# Fitting an antibody Fv to a DUF1905 domain-containing protein

This site on a DUF1905 domain-containing protein poses a mixed chemical problem. A binder has to cover exposed aromatic rings, find hydrogen-bond partners for a loop's backbone, and accommodate charges of both signs nearby.

Target: MLDETFRAKVWTQESTGAWHFVTLPANLSKRIRTLTAGQLKPFGSFRVKARTGLTRWETSLFHDSKRDAFLLPVKADVRRKEKIKIGDAIEVSVSFDLPG

Starting Fv: VH: DVQLQESGPSLVKPSQTLSLTCSVTGDSISSGVWSWIRKFPGNRLEYMGYVNSSGTTVYNPSLKSRISITRDTSKNQYYLDLNSVTTEDTATYYCANEEYPYWGQGTLVTVSA VL: DIVLTQSPATLSVTPGNSVSLSCRASQSIDFFLHWYQQKSHESPRLLIKFTNISASGIPSRFSGSGSGTDFTLSINSVETEDFGMYFCQQSRSENLTFGGGTKLEIK

Predicted structure:
């Protein structure tokens, strides 16, 4: 099982109603990519458990080659509960079971 | 720049095996996910399957009994074999990897007696 | 299979105007919806992945929105090079599926 904590700014593409994301640090992204290389799927993603502040949620990480990093969606419900806005730096924990 | 290029026959007879090659330049196929997609007349797209860095293949269930995707990392090529073709397999065949924005140029394969 | 229904089938627009293309999924696909463009006699290219993340090199006039079952590709101020076919694709399930496409043409 991998369990990691990092700080990242919340961002979105310039569009209304768009999903919000944090970008995982480069070193963590590289480690995850290595650990999951044998299980890659088209537009591949992993289910993870995430936490920020007092709020936990389940979502997926996915790799973005443009950024050479994994992205984590931060759901609207989580943003309301934790009063998160675009540009805020947040501390996020992610955990998932290591594959095979 | 990564480029993908399909090659193979443009005409295949019914009941034969359609065999195509995707040649990749600019990156190694030993990592990543390498797919085959086809476009039928009338602009309908169908995802056929992929091979990944471990050599694992996943196929569209509708094709699973007659499709094979293989690779040769020393040639930086991966392949599509589609057995027992019919005229309904007439389509433009593309190779692709979603990490790169452009698919291959596509190759039209006509299945006709 | 998850069915993606694109509408309209054909959309006629004068360059400079803005348009929206719809993709509706038969069941929730969360944010696992991607958009492709295929111009006449060209190979498809990825425009938007995961609902609203632009692929490398895509002009900012293209944007995506939606979640769950209803998704939109927006093109702000259509340019003459934008005419062609647009397809949505989902990757929520292992059996990836495409929409039937929308043809964007000059009015």
């Amino acid at each position: 099982m991998l369990d990691e904590t990092f700080r990242a700014k919340v961002w979105t593409q310039e569009s209304t109603g768009a999903w919000h994301f944090v970008t995982l640090p480069a070193n963590l992204s590289k480690r995850i990519r290595t650990l999951t290389a044998g299980q890659l799927k088209p537009f591949g993603s992993f289910r993870v458990k995430a936490r920020t502040g007092l709020t936990r949620w389940e979502t997926s990480l996915f790799h973005d080659s443009k950024r050479d990093a994994f992205l984590l969606p931060v759901k609207a419900d989580v943003r309301r509960k934790e009063k998160i806005k675009i540009g805020d730096a947040i501390e996020v924990s992610v955990s998932f079971d290591l594959p095979g | 720049d990564v480029q993908l290029q399909e090659s193979g026959p443009s005409l295949v007879k019914p009941s034969q095996t359609l065999s195509l090659t995707c040649s990749v330049t600019g990156d190694s196929i030993s990592s990543g996910v390498w797919s085959w997609i086809r476009k039928f007349p009338g602009n309908r797209l169908e995802y056929m399957g992929y091979v990944n860095s471990s050599g694992t293949t996943v196929y569209n269930p509708s094709l699973k009994s007659r499709i094979s995707i293989t690779r040769d990392t020393s040639k930086n090529q991966y392949y599509l074999d589609l057995n027992s073709v019919t005229t309904e397999d007439t389509a433009t065949y593309y190779c692709a990897n979603e990490e790169y924005p452009y698919w291959g140029q596509g190759t039209l394969v006509t299945v006709s007696a | 299979d998850i069915v993606l229904t694109q509408s309209p089938a054909t959309l006629s627009v004068t360059p400079g105007n803005s348009v929206s293309l719809s993709c509706r999924a038969s069941q929730s696909i969360d944010f696992f919806l991607h958009w492709y463009q295929q111009k006449s006699h060209e190979s498809p290219r990825l425009l938007i992945k995961f609902t609203n993340i632009s692929a490398s090199g895509i002009p900012s006039r293209f944007s995506g929105s939606g979640s769950g079952t209803d998704f939109t590709l927006s093109i702000n101020s259509v340019e003459t090079e934008d005419f062609g076919m647009y397809f949505c694709q989902q990757s929520r399930s292992e059996n990836l599926t495409f929409g039937g496409g929308t043809k964007l043409e000059i009015k």

All structures and binding outcomes here come from computation, not experiment. Numbering runs sequentially along each chain, with no antibody scheme. Binder residues are labelled heavy or light, and unlabelled residues are the target's. Each mutant is built on the parent, meaning the best design so far, and compared with it.

## Around target R33, P42 and F43

For this binder, heavy Y50->L/S54->I/E99->Q is predicted to hinder binding greatly. In the parent, the tyrosine lies against K41 and P42, the serine hydrogen-bonds to the G38 backbone, and the glutamate forms a salt bridge with R33. The mutant has no reliable pose, so blame can't be divided, and the parent stays.

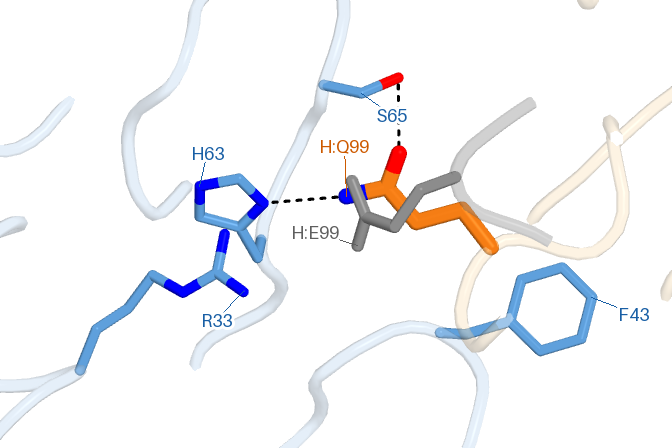
Heavy E99->Q near target R33, F43, H63 and S65, with the old side chain gray, the new one orange and target residues blue. Only one of the repeated predictions is pictured each time, with dashes for its possible hydrogen bonds; the text follows the consensus of the predictions, so the two can differ.

Computationally, the binder carrying light K49->R/F50->L binds less favorably than the parent. Arginine keeps the D64 salt bridge and leucine still meets F62, but both positions lose F43. Contacts also change elsewhere, though poorer coverage of that ring is a plausible cause.

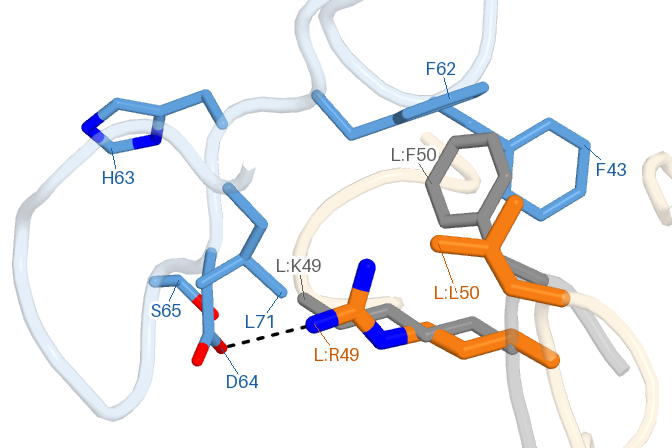
Light K49->R/F50->L beside target F43, F62 and D64.

For the heavy S54->G/heavy E99->Q/light H34->L mutant, we'd expect much weaker binding than the parent's. It removes the hydroxyl facing G38, the charge facing R33 and the histidine against F43. No dependable structure emerges to show what the replacements do.

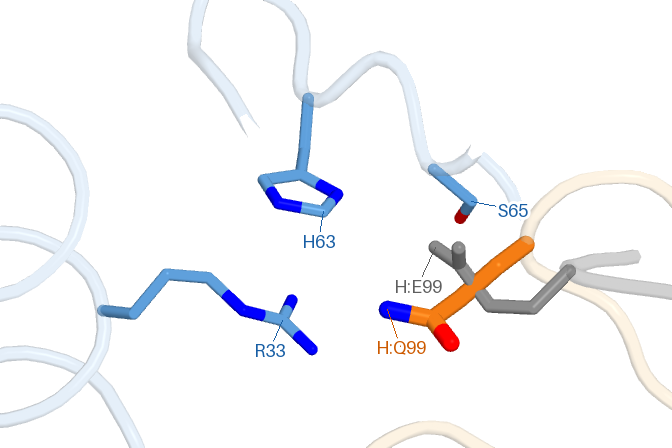
Heavy E99->Q with target R33, H63 and S65.

Heavy E98->Q/light E94->T/light L96->M is predicted to hinder binding severely. Originally, heavy E98 touches P42 and F43 and hydrogen-bonds to the F43 backbone, light L96 rests on P42, and light E94 has no steady partner. The mutant can't be placed confidently, leaving the cause open.

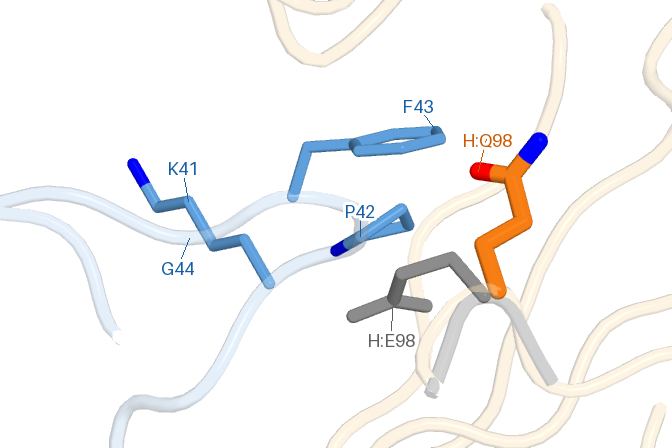
Heavy E98->Q overlaid on the parent's pose, near target K41, P42, F43 and G44.

In the model, the binder carrying heavy E99->L/light F50->Y compares unfavorably with the parent. Tyrosine keeps the ring contacts with F43 and F62 and adds a hydrogen bond to the F43 backbone. Leucine, however, forfeits the R33 salt bridge and the hydrogen bonds to S65, which probably outweighs that gain.

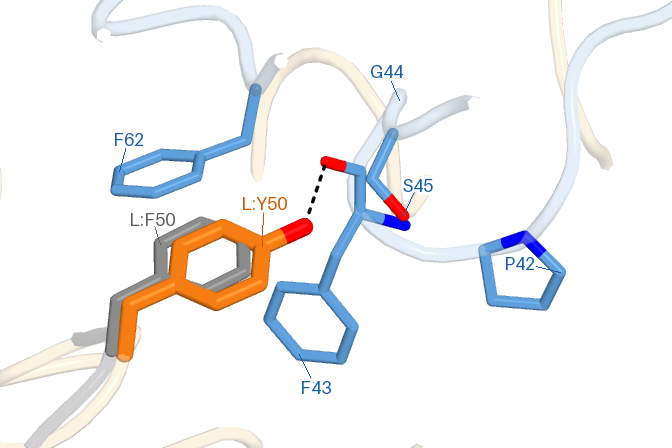
Light F50->Y beside target F43, S45 and F62.

## The CDR2 loops and the central contacts

For heavy S53->A/light N52->T, we'd expect stronger binding than the parent's. Alanine gives up a hydrogen bond to the A37 backbone. Threonine trades contact with A18 and a bond to the W19 backbone for packing against Q13, W19 and F21, while neighboring light I53 gains L71. Threonine's methyl group may suit this aromatic patch, although neither substitution is tested alone. Both carry forward into the new parent.

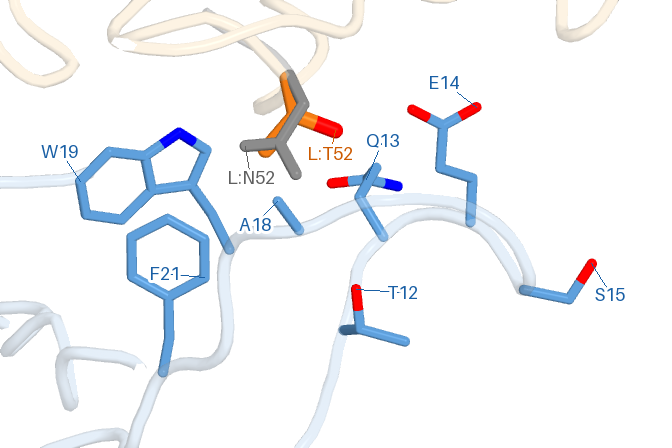
Light N52->T among target Q13, A18, W19 and F21.

For this binder, heavy Y50->W/light F31->L/light I53->E is predicted to hinder binding greatly. Tryptophan still covers P42, and leucine keeps W19 and F62. Glutamate, though, abandons the isoleucine's hydrophobic cluster of W11, F21, F62 and L71 and ends up near the like charge of D64. The pose shifts and light K49 loses its D64 salt bridge, suggesting that the acid is poorly tolerated.

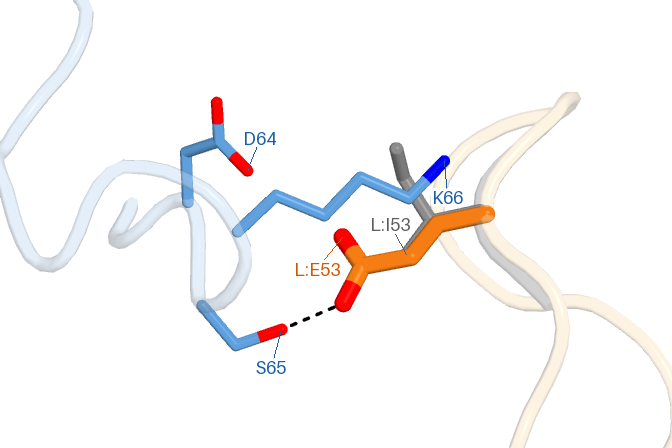
Light I53->E near target D64, S65 and K66, with the parent overlaid on the new pose.

Computationally, heavy Y50->T/light T52->R binds far less favorably than the parent. It takes a ring away from P42 and puts a long cation where threonine meets Q13, W19 and F21. Either could disrupt packing, but the mutant's placement is too uncertain to tell.

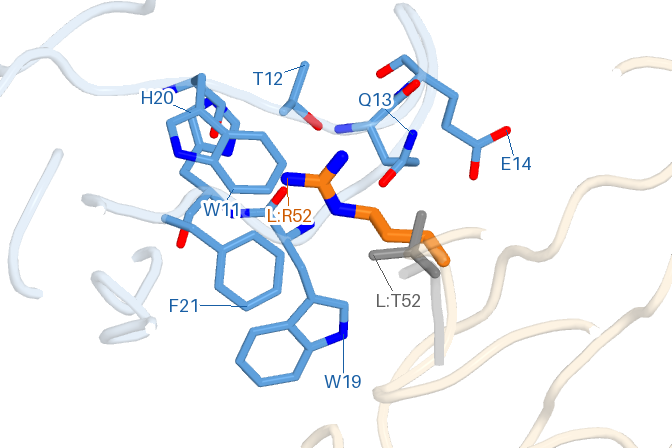
Light T52->R overlaid on the parent's pose, near target Q13, W19 and F21.

For heavy E98->Y/light L96->D, we'd expect much weaker binding. Tyrosine loses the glutamate's contact with F43 and only grazes L40, while aspartate finds no lasting replacement for the leucine's contact with P42. Uncovering these two nonpolar target residues probably accounts for the drop.

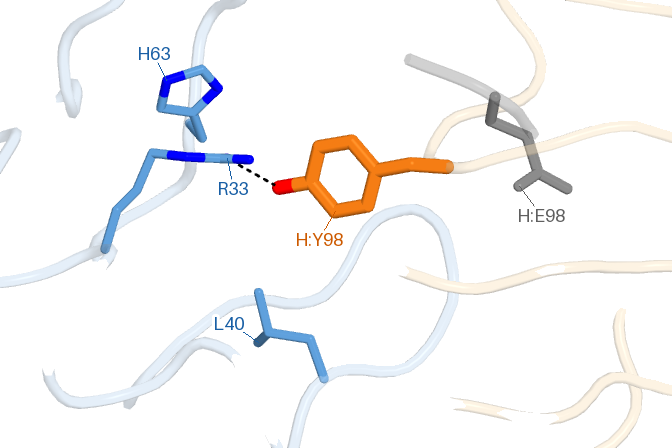
Heavy E98->Y near target R33, L40 and H63, with the parent overlaid on the new pose.

Heavy Y50->V/N52->S is predicted to hinder binding sharply. The parent's tyrosine rests on P42 and its asparagine hydrogen-bonds to the G38 backbone. Shorter side chains may fail to reach, but there is no trustworthy pose to confirm that.

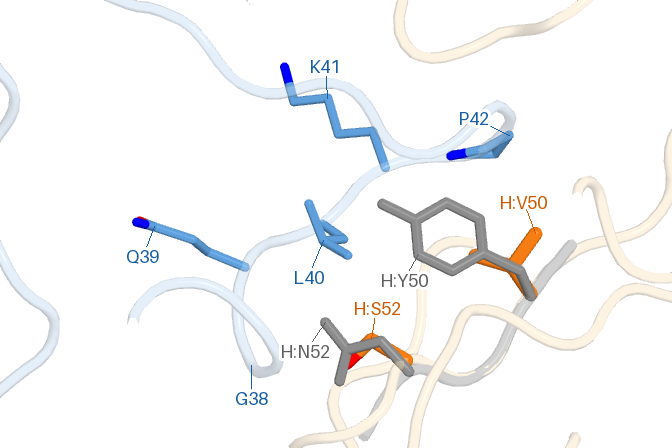
Heavy Y50->V/N52->S overlaid on the parent's pose, along target G38 to P42.

## Heavy CDR1, heavy CDR3 and the surrounding rim

Computationally, the binder carrying heavy S31->T/G32->K/V33->T binds far more favorably than the parent. Heavy T33 is about the size of valine and keeps P42, but its hydroxyl allows a hydrogen bond to the L40 backbone in place of packing on L40 and K41. Heavy position 31, previously unengaged, now bonds through its backbone to target R33, and heavy E99 gains packing against F43, G44 and H63. These gains apparently outweigh any repulsion between heavy K32 and nearby R33. All three substitutions carry forward, with their separate contributions unknown.

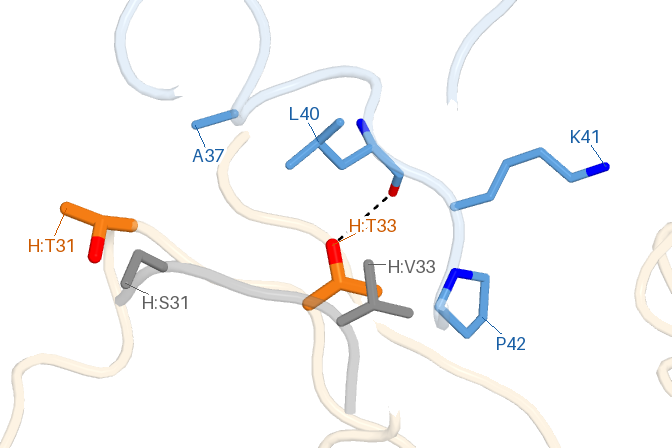
Heavy S31->T/V33->T beside target A37, L40, K41 and P42.

For heavy Y100->T/light T52->H, we'd expect much weaker binding than the new parent's. Heavy Y100 hydrogen-bonds to R33 and lies against H63 and S65, whereas threonine keeps only the backbone bond to S65. Histidine gains a hydrogen bond to W19 but loses Q13, and light G66 and light S67 both let go of W19. Either site could be responsible.

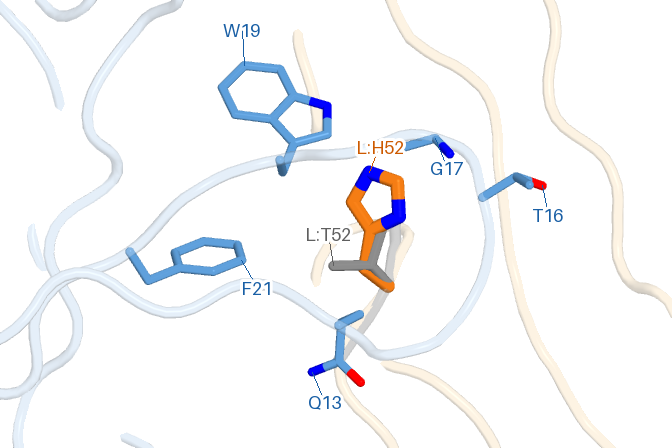
Light T52->H near target Q13, W19 and F21.

For this binder, heavy Y50->F/light D30->M/light R92->K is predicted to hinder binding greatly. The local contacts don't explain it: phenylalanine keeps P42 and adds K41, methionine skims W19 as aspartate does, and lysine retains the backbone bond to K41. Farther off, heavy T31 loses its bond to R33, hinting at an indirect effect.

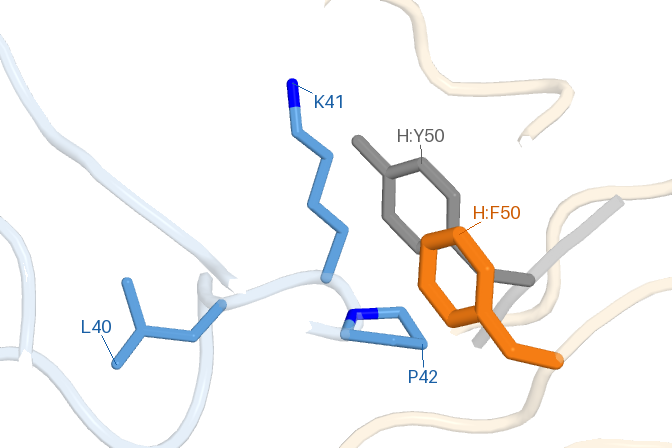
Heavy Y50->F beside target L40, K41 and P42.

In the model, heavy T31->R/E99->Y compares very unfavorably with the parent. Arginine loses the backbone bond to R33 and merely brushes A37. Tyrosine hydrogen-bonds to R33 and H63 but cannot replace the salt bridge. It also lies on H63 and S65 while heavy Y100 loses that packing, so the two rings may compete for one surface.

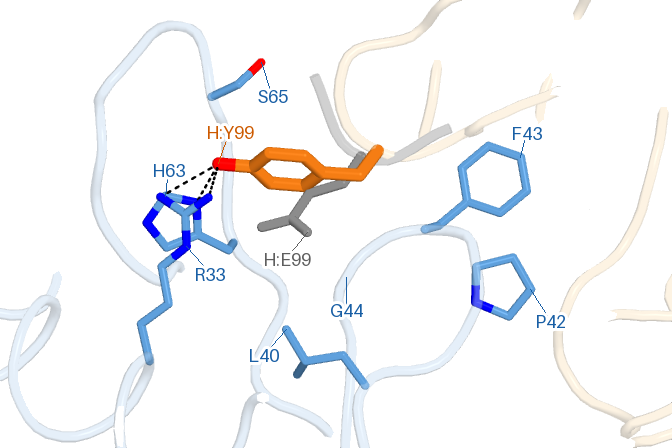
Heavy E99->Y among target R33, P42, H63 and S65.

For heavy Y100->F/light R92->E, we'd expect binding far weaker than the parent's. Phenylalanine lacks the hydroxyl for bonding to R33, and here it makes no consistent target contact. The glutamate also loses the arginine's backbone bond to K41, so both chains give something up.

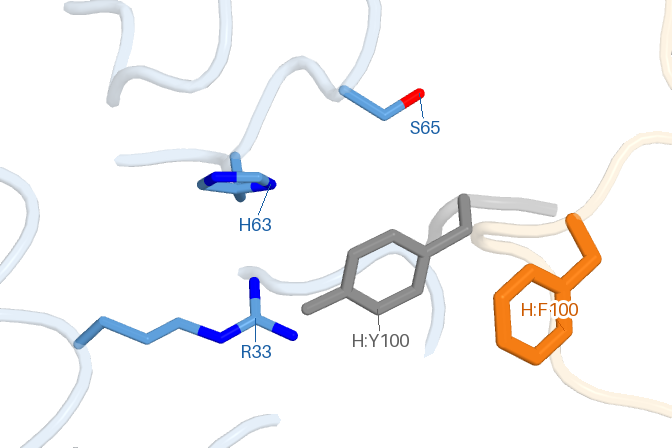
Heavy Y100->F with target R33, H63 and S65.

Heavy E99->R/Y100->L is predicted to hinder binding severely. Arginine touches only S65 and leucine finds no steady partner, so both positions lose R33 and H63. Swapping the acidic partner of R33 for another cation is a likely contributor.

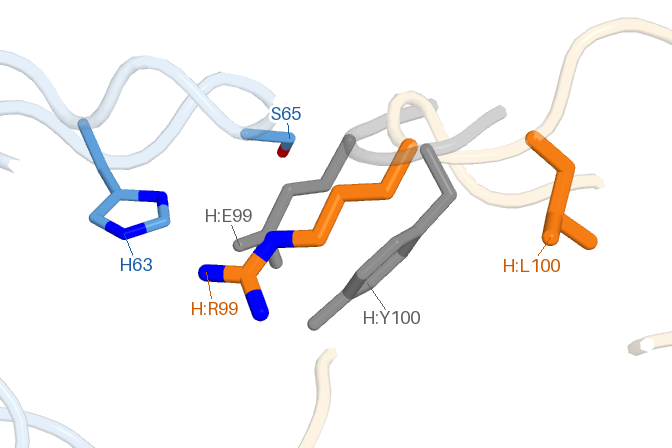
Heavy E99->R/Y100->L near target H63 and S65, with the parent overlaid on the new pose.

Computationally, the binder carrying heavy Y100->F/light D30->E binds much less favorably than the parent. The longer acid reaches R47 for a new salt bridge, and this time phenylalanine sits against R33, H63 and S65. Yet R33 loses its hydrogen bonds to both the tyrosine and heavy T31, suggesting that ring packing alone is not enough here.

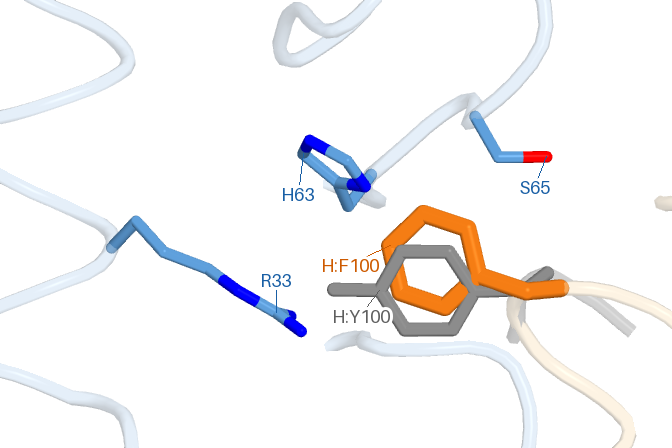
Heavy Y100->F beside target R33, H63 and S65.

## Light CDR2 and the target's aromatic rings

For heavy S35->A/light F50->D/light T51->S, we'd expect much weaker binding than the parent's. Heavy S35 and light T51 only graze P42 and W19, respectively, whereas light F50 fits against F43, S45 and F62. Exchanging that ring for a charge is the natural suspect, though the mutant yields no reliable pose.

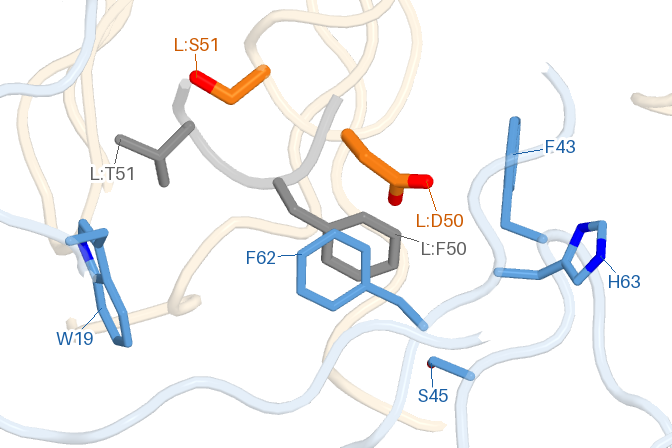
Light F50->D/T51->S near target W19, F43, S45 and F62.

## What this target wants

The best design overall combines heavy S31->T/G32->K/V33->T/S53->A with light N52->T. It has a confidently modelled interface and is predicted to bind far better than the starting Fv.

Final Fv: VH: DVQLQESGPSLVKPSQTLSLTCSVTGDSISTKTWSWIRKFPGNRLEYMGYVNASGTTVYNPSLKSRISITRDTSKNQYYLDLNSVTTEDTATYYCANEEYPYWGQGTLVTVSA VL: DIVLTQSPATLSVTPGNSVSLSCRASQSIDFFLHWYQQKSHESPRLLIKFTTISASGIPSRFSGSGSGTDFTLSINSVETEDFGMYFCQQSRSENLTFGGGTKLEIK

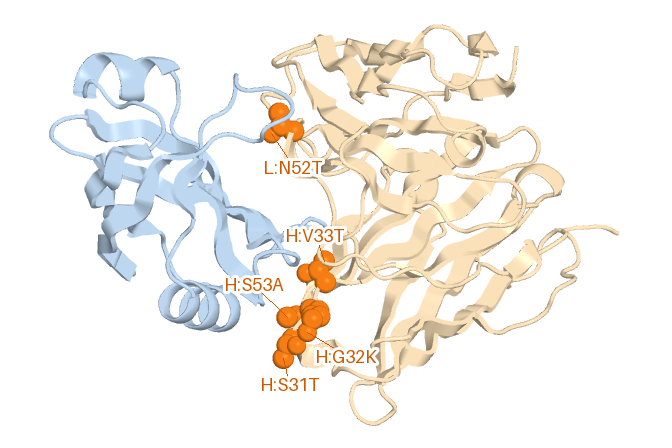
The final complex, with the target pale blue, the binder pale orange and side chains that differ from the start as orange spheres.

The predictions favor close coverage of target P42 and F43, with rings at heavy Y50 and light F50, an aliphatic side chain at light L96, and support from heavy E98 and light H34. The adjoining backbone at G38 and L40 suits small polar partners, namely heavy T33, heavy N52 and heavy S54.

Around R33, H63 and S65, they favor an acid at heavy 99 and a tyrosine at heavy 100, with light K49 pairing with D64. The patch of W11, W19, F21 and F62 suits aromatic light F31, compact light T52 and hydrophobic light I53.

They disfavor acids on those hydrophobic surfaces, smaller side chains against P42 and F43, and neutralizing or reversing the charge facing R33. Even conservative swaps such as tyrosine to phenylalanine deserve caution. Because every mutant changes several residues, each of these single-position preferences remains an inference.